Nanobody design against MraZ

The target was the bacterial transcriptional regulator MraZ.

Target sequence: MFIGEYQHNLDAKKRLAIPAKFRKELGKDAILTRGLDNCLFVFPSEQWKDLATKLGQNPGRSYTRLLLSGASEVDFDSLGRILVPDNLKDYAGLKKETVIIGVLNRLEIWDAKKWNNYKLNLEKDSDKVAEKLEELGII

Starting nanobody, numbered sequentially along the chain: QVQLQESGGGLVQAGGSLRLSCAASGNVFDIFFIGWYRQAPGKEREFVAGILLDFIDYADSVKGRFTISRDNAKNTVYLQMNSLKPEDTAVYYCAALTALTSEWYWGQGTQVTVSS

Predicted complex (target, then binder):
Amino acid sequence: MFIGEYQHNLDAKKRLAIPAKFRKELGKDAILTRGLDNCLFVFPSEQWKDLATKLGQNPGRSYTRLLLSGASEVDFDSLGRILVPDNLKDYAGLKKETVIIGVLNRLEIWDAKKWNNYKLNLEKDSDKVAEKLEELGII
Amino acid sequence: QVQLQESGGGLVQAGGSLRLSCAASGNVFDIFFIGWYRQAPGKEREFVAGILLDFIDYADSVKGRFTISRDNAKNTVYLQMNSLKPEDTAVYYCAALTALTSEWYWGQGTQVTVSS
Repeated sequence: MFIGEYQHNLDAKKRLAIPAKFRKELGKDAILTRGLDNCLFVFPSEQWKDLATKLGQNPGRSYTRLLLSGASEVDFDSLGRILVPDNLKDYAGLKKETVIIGVLNRLEIWDAKKWNNYKLNLEKDSDKVAEKLEELGII
Repeated sequence: QVQLQESGGGLVQAGGSLRLSCAASGNVFDIFFIGWYRQAPGKEREFVAGILLDFIDYADSVKGRFTISRDNAKNTVYLQMNSLKPEDTAVYYCAALTALTSEWYWGQGTQVTVSS
């Protein structure tokens, strides 16, 4: 279960440290892929494999190709960092400052400015946020 | 837990157009995939169009004629069906796969009938 918000910088070699708390929940490696609202999603590799299997139950061959082409397996280096591929960095508009958030089933990696703007819009939809938290059992 | 409700089905002449809507509610943040399937009488349910995160795909039989789109503010997915053919006649189902529990959720379906 992923909960929290952490600021980290993308270094000159496009590496990003993942908080140790989140690395414990991700396990040995992870899947980095395009997310909604021009952020990146990070899933545990086993959860990703389960999703791919479930997609195959409902004519999933096209989606297997989509999963493979849009996702990158990433390993943690000795300092707990992942390498963000150029195509994903560009998709999410990541600059130096990033925010890593836990949203129960996944991590999200945001450009810091973009995340702050998204939070302002989320405040406009406060009823939806409260409903989401009730559904997750947080409140 | 996700609830899906389709609308927009009906009777249309060949060459015509329809737009289907799928309103999603409940735990919508957890939707990994959402899309449209269809089932004609006596046939197996088949994929029509879907959105996997931000990737869109279509079945070969509908490519160029159907367009899937999403309105995140309304948590609604649309299927614009143009140049309809009698073989497009089916019950159209909205379906979603959730990431946290890896479970499929299905709407009740909406009938599309294309007359010649």

All structures and binding effects here were predicted from modelled interfaces, and none was measured.

In round 1, introducing L100->Q and W104->Y into the binder's CDR3 left its predicted affinity about the same. Q100 kept the leucine's contact with target N105, added a backbone hydrogen bond to it and reached target L104. Y104 lost the tryptophan's contact with target L55, and its hydrogen bond moved from the backbone of target K54 to that of N58. Gains and losses may have cancelled. The starting design remained the running best.

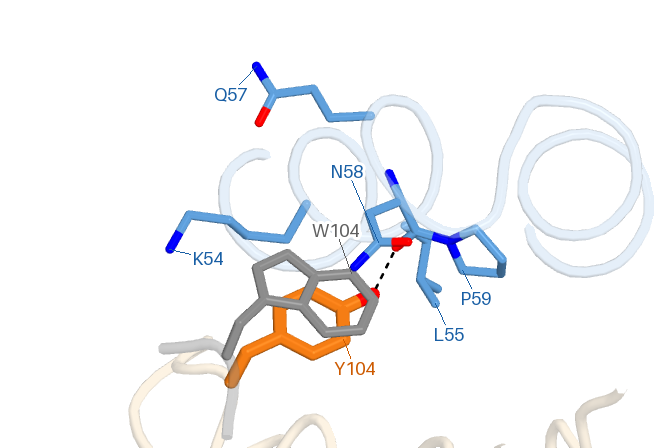
W104->Y near target K54, L55 and N58, with the old side chain in gray, the new one in orange and target residues in blue. These views use one predicted model apiece and draw its polar contacts as dashes; some don't hold up in repeat predictions, and the text doesn't count them.

In round 2, modeling suggested that the binder lost affinity upon F29->L and D30->T in CDR1. F29 had rested against target L136 and made a backbone hydrogen bond to target R106, while D30 had hydrogen-bonded to target N105. Neither replacement held a steady contact, so the smaller side chains apparently left this stretch of the loop without a hold. Both edits were dropped.

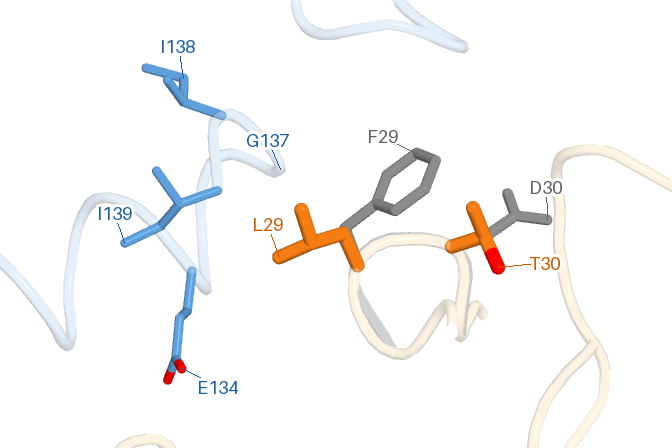
F29->L and D30->T near target E134, I138 and I139, with the old binder laid onto the new pose.

Round 3 paired F32->L in CDR1 with L100->Q, and the predicted verdict was stabilizing for binding. F32 had lain against target W48, L51 and L67, whereas L32 touched only L51. Q100 again reached target L104 and made a backbone hydrogen bond to target N105. The pose shifted, bringing binder L53 against target R34 and G35 and binder D30 into a salt bridge with target R106. The smaller residue at 32 may have let the binder settle differently, though neither edit was tested alone. This became the running best.

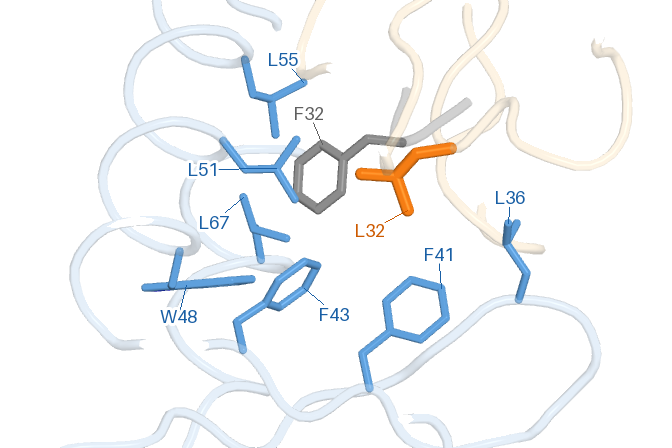
F32->L among target L36, F41, W48, L51 and L67.

In round 4, introducing F29->S and F33->L into CDR1 raised the predicted affinity. In the shifted pose F29 only grazed target L36, as did the serine, so the ring probably had little left to contribute. L33 touched target Y63 just as F33 had. The gains lay elsewhere: binder Y37 hydrogen-bonded to target Y63, binder F47 met target R61, and binder D57 bonded to the R61 backbone, although some other contacts were lost. A smaller side chain at 33 may have let this target loop sit closer. Both edits were carried forward.

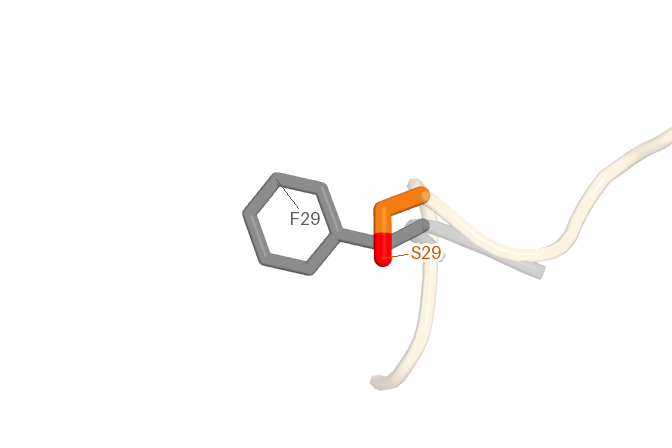
F29->S, with no target residue close enough to be drawn.

In round 5, modeling suggested that D57->F in CDR2 and L97->Y in CDR3 cost the binder much of its affinity. The variant could not be placed on the target with confidence. D57 had hydrogen-bonded to the backbone of target R61, S62 and Y63 and to the S62 side chain, which a phenyl ring cannot do. L97 had sat against target L51 and L55, where tyrosine would need more room. Either edit could have been responsible, and neither was kept.

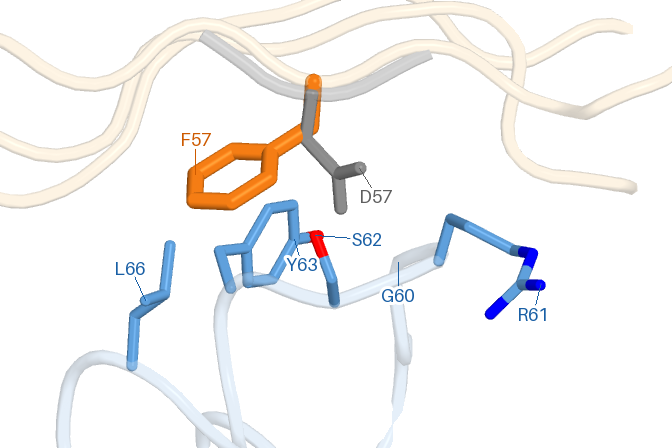
D57->F beside target R61, S62 and Y63, with the variant laid onto the earlier design's pose.

Round 6 combined L33->W with S102->D in CDR3, a pair predicted to be strongly destabilizing. Again no reliable pose emerged, so only the old contacts offered clues. L33 had touched target Y63, where tryptophan may have been too bulky. S102 had touched target L51, and aspartate would put a negative charge beside that leucine and near target D50. The running best was unchanged.

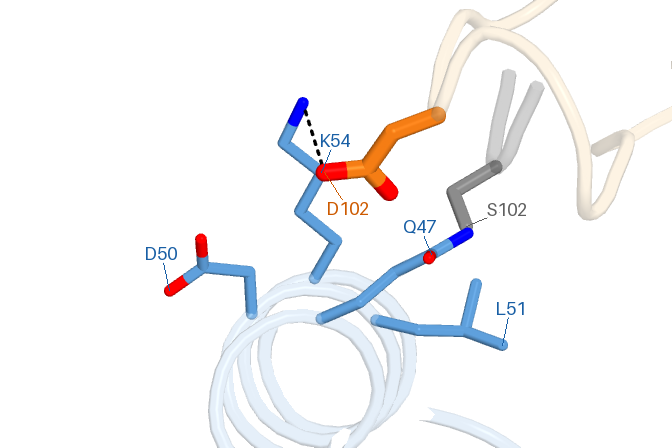
S102->D near target Q47, D50, L51 and K54.

In round 7, introducing L97->Y and Q100->L sharply lowered the predicted affinity. Y97 kept the leucine's contacts with target L51 and L55, reached K54 and added hydrogen bonds to the helix backbone. L100 made the same contacts with target L104 and N105 as glutamine had. However, binder L32 left target L51, and binder Y37 lost its hydrogen bonds to target N58 and Y63. The tyrosine may have gained its contacts by displacing its neighbours. The pair was discarded.

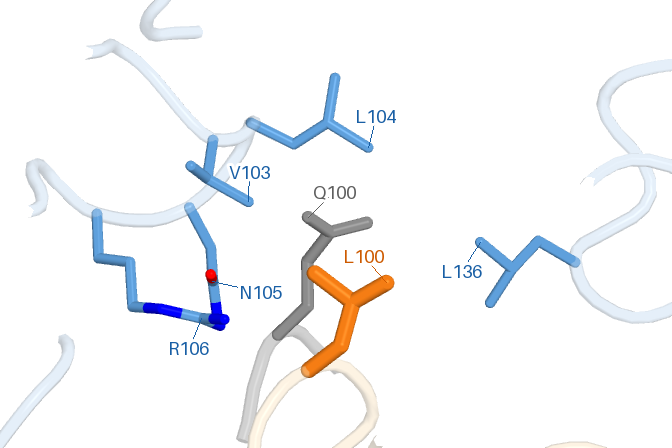
Q100->L beside target L104, N105 and R106.

In round 8, modeling suggested a large loss of affinity upon I31->V in CDR1 and L53->K in CDR2. No dependable pose was found. I31 had only brushed target L36, whereas L53 had lain along target R34, G35 and L36. Lysine was the likelier cause, since it put a positive charge in place of a nonpolar contact next to an arginine, but the edits were not separated. Neither was retained.

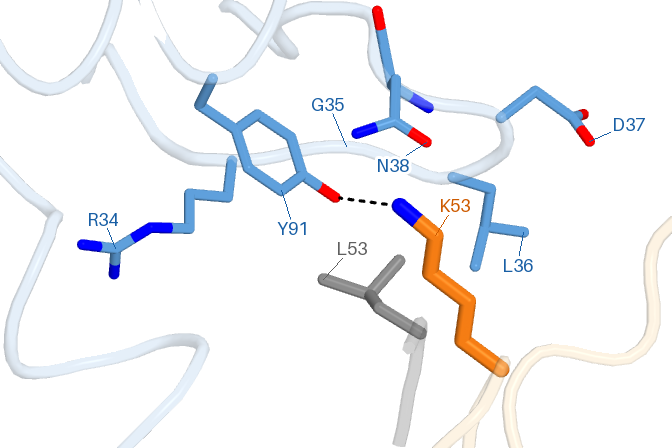
L53->K near target R34, G35, L36 and D37.

Round 9 tried L33->Y with S102->R, and the computed verdict was strongly destabilizing. Y33 touched target L55 as well as Y63. R102 reached well beyond the serine's contact with target L51, meeting Q47 and forming a salt bridge with D50 and a backbone hydrogen bond to K54. Yet the pose shifted, and the contacts that binder Y37, F47 and D57 had gained in round 4 disappeared. The larger side chains seemed to gain locally at the expense of the wider fit, and the running best stood.

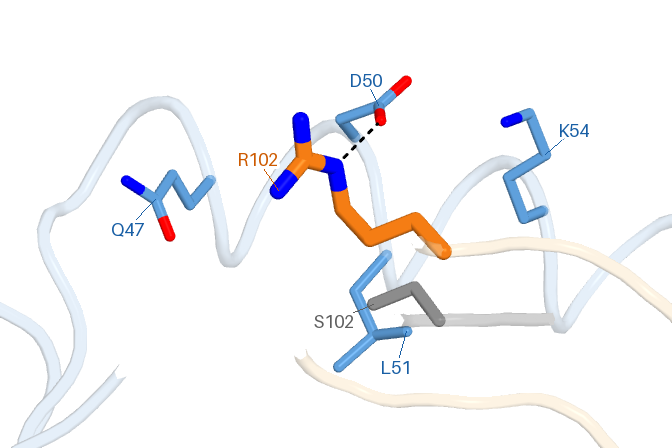
S102->R beside target Q47, D50, L51 and K54.

In round 10, introducing L52->V and D57->Y into CDR2 greatly reduced the predicted affinity. V52 preserved the leucine's contacts with target Y63 and L67. Y57 lay against target S62, Y63 and L66 but made none of the aspartate's hydrogen bonds, and binder F47 lost target R61. This suggested that a ring was a poor substitute for a small carboxylate able to accept hydrogen bonds from the loop. Both edits were set aside.

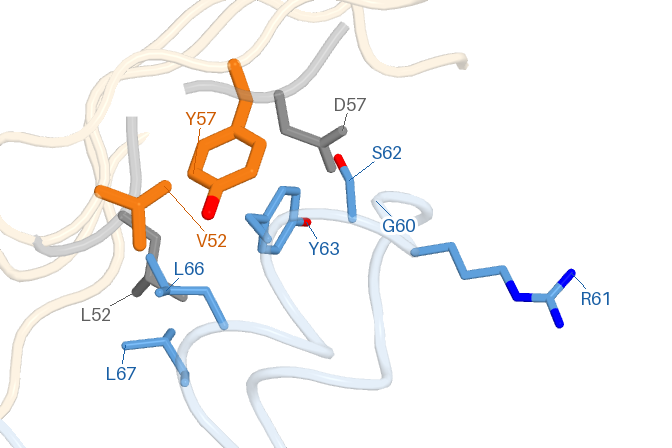
D57->Y and L52->V near target R61, S62, Y63, L66 and L67.

In round 11, modeling suggested that the binder gained affinity upon A99->V and S102->A in CDR3. A99 had offered only a backbone hydrogen bond to target N105. V99 kept it and also nestled against target F41, F43 and R106, plausibly filling space over an aromatic patch. A102 stayed against target L51, a suitable partner for a methyl group, and added a backbone hydrogen bond to target K54. Binder F55 reached target Y91, while binder D30 gave up its salt bridge. This variant became the running best.

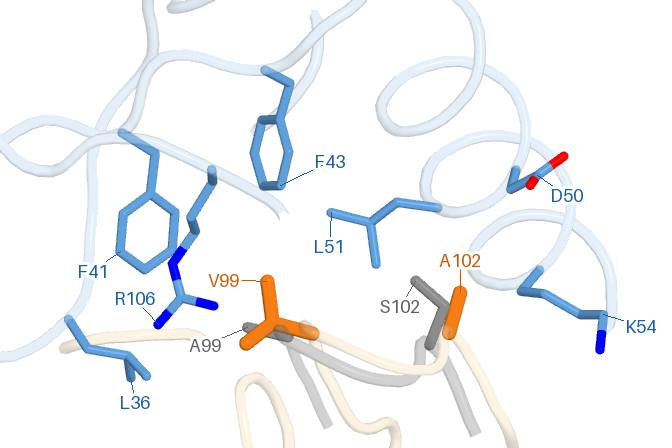
A99->V and S102->A near target F41, F43, L51, K54 and R106.

Round 12 brought together L33->F and L97->Y, which were predicted to destabilize binding. F33 touched target Y63 as leucine had, and Y97 again added hydrogen bonds to the backbone of target L51 and L55. As in round 7, binder L32 lost target L51. Binder F47 and D57 also lost the contact and hydrogen bond with target R61 that had arrived with L33. Both rings may have been too large for their sites, and the leucines stayed.

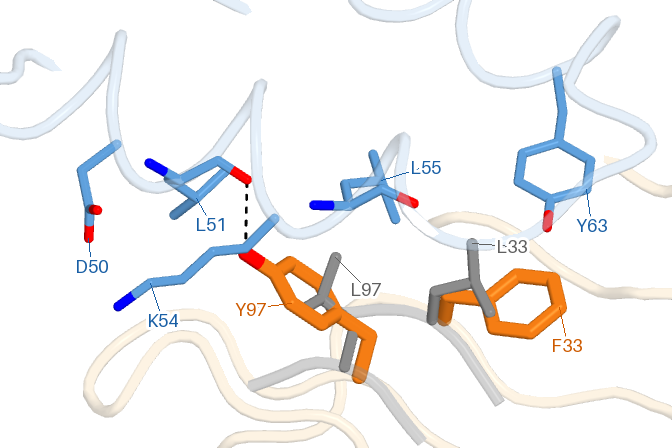
L97->Y and L33->F near target L51, K54, L55 and Y63.

In round 13, introducing L32->F and A102->S, both starting residues, lowered the predicted affinity by a wide margin. F32 kept target L51 but exchanged L36 for L67. S102 touched target D50 instead of L51 and lacked the backbone hydrogen bond to K54. Binder F55 also came away from target R34 and Y91. The result supported the earlier edits at these positions without showing which mattered more, and the running best was kept.

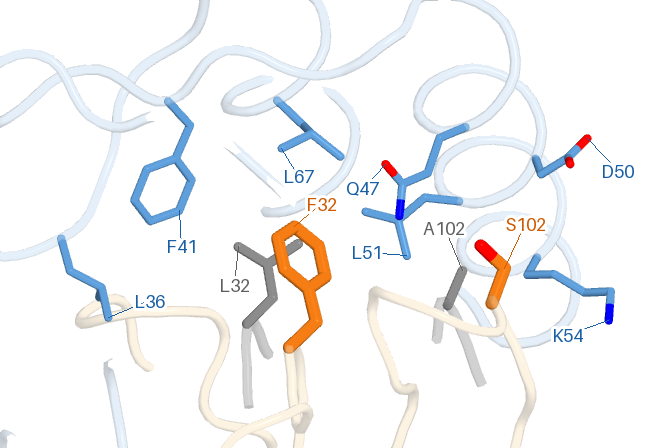
L32->F and A102->S near target L36, D50, L51, K54 and L67.

In round 14, modeling suggested that affinity fell steeply upon F55->I and D57->M in CDR2. F55 had spanned target R34, L66 and Y91, but the shorter isoleucine reached only L66. M57 touched target S62 and Y63 without the aspartate's hydrogen bonds, and binder Y37 lost its bonds to target N58 and Y63. Both a broad aromatic contact and a polar anchor had gone, and either could explain the drop. Neither edit was adopted.

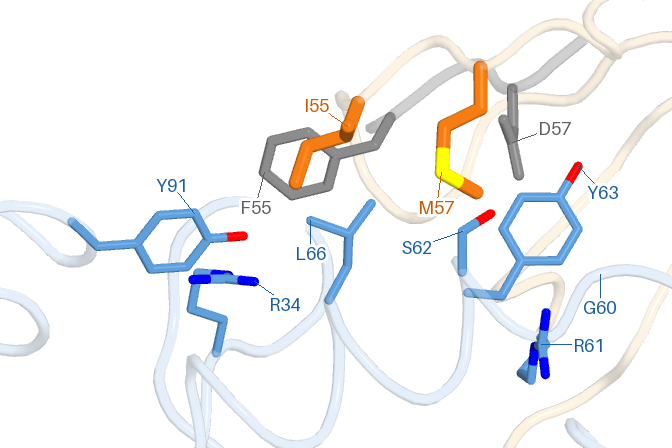
D57->M and F55->I near target R34, S62, Y63, L66 and Y91.

Round 15 tested L33->I and L53->E, and the predicted verdict was destabilizing. I33 lost target Y63 and only skimmed L55, suggesting that shape mattered here as well as size. E53 kept target L36 but left R34 and G35. It hydrogen-bonded to the backbone of target D37, which also brought like charges close together. Binder F55 again lost target R34 and Y91. The running best did not change.

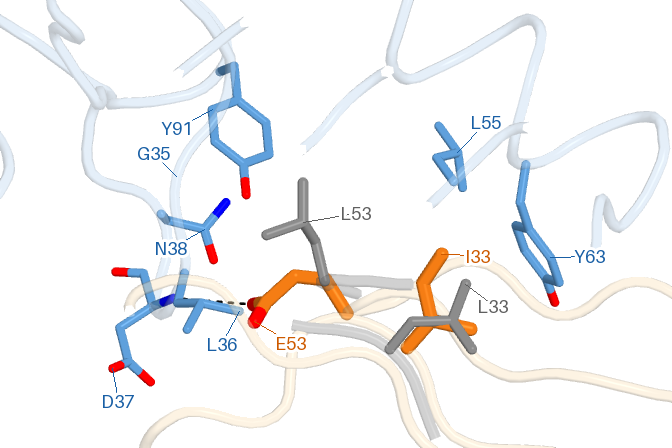
L53->E and L33->I near target L36, D37, L55 and Y63.

In round 16, introducing I31->P and A102->G lowered the predicted affinity. P31, like isoleucine, had only marginal contact with target L36. G102 lost the alanine's firm contact with target L51 and its backbone hydrogen bond to K54, and binder Q100 slipped off target L104. Glycine may have loosened CDR3, although proline could also have altered CDR1. Both edits were dropped.

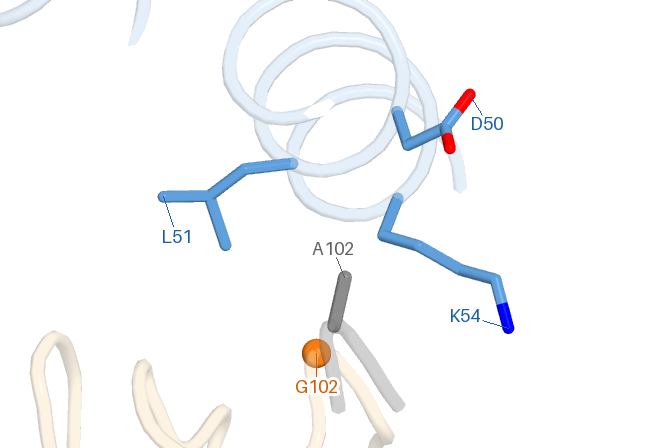
A102->G beside target D50, L51 and K54.

The best design overall came from round 11 and carried F29->S, F32->L, F33->L, A99->V, L100->Q and S102->A. It was predicted to bind far better than the start, with a confidently modelled interface.

Final sequence: QVQLQESGGGLVQAGGSLRLSCAASGNVSDILLIGWYRQAPGKEREFVAGILLDFIDYADSVKGRFTISRDNAKNTVYLQMNSLKPEDTAVYYCAALTVQTAEWYWGQGTQVTVSS

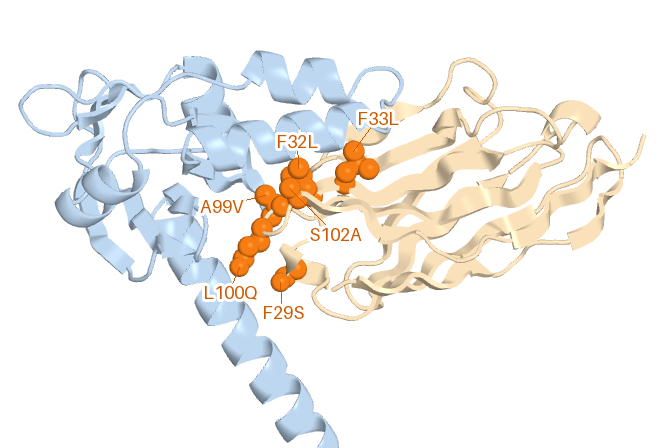
The whole final complex, with the target in pale blue, the binder in pale orange and the side chains that differ from the start as orange spheres.

The predictions favored modest nonpolar side chains along the target's L51 to L55 helix, namely binder L32, L97 and A102, with binder E103 and W104 engaging target K54. At the target's N58 to Y63 loop they favored leucine at binder 33 and the hydrogen-bonding carboxylate of D57, supported by framework Y37, F47, D60 and W106. The target's R34 to L36 strand suited a leucine at binder 53, beside an aromatic ring at 55 that also reached target L66 and Y91. Binder V99 covered target F41 and F43, and the backbone of V99 and Q100 bonded to target N105.

The predictions disfavored aromatic rings at binder 32, 33 and 97, a charge at 53 or 102, and loss of the aspartate at 57. Because edits always came in pairs, each preference was an inference, best supported where it recurred, as at 33, 57 and 97. Overall, the predictions favored side chains that preserved the fit of the whole interface over larger ones that added local contacts.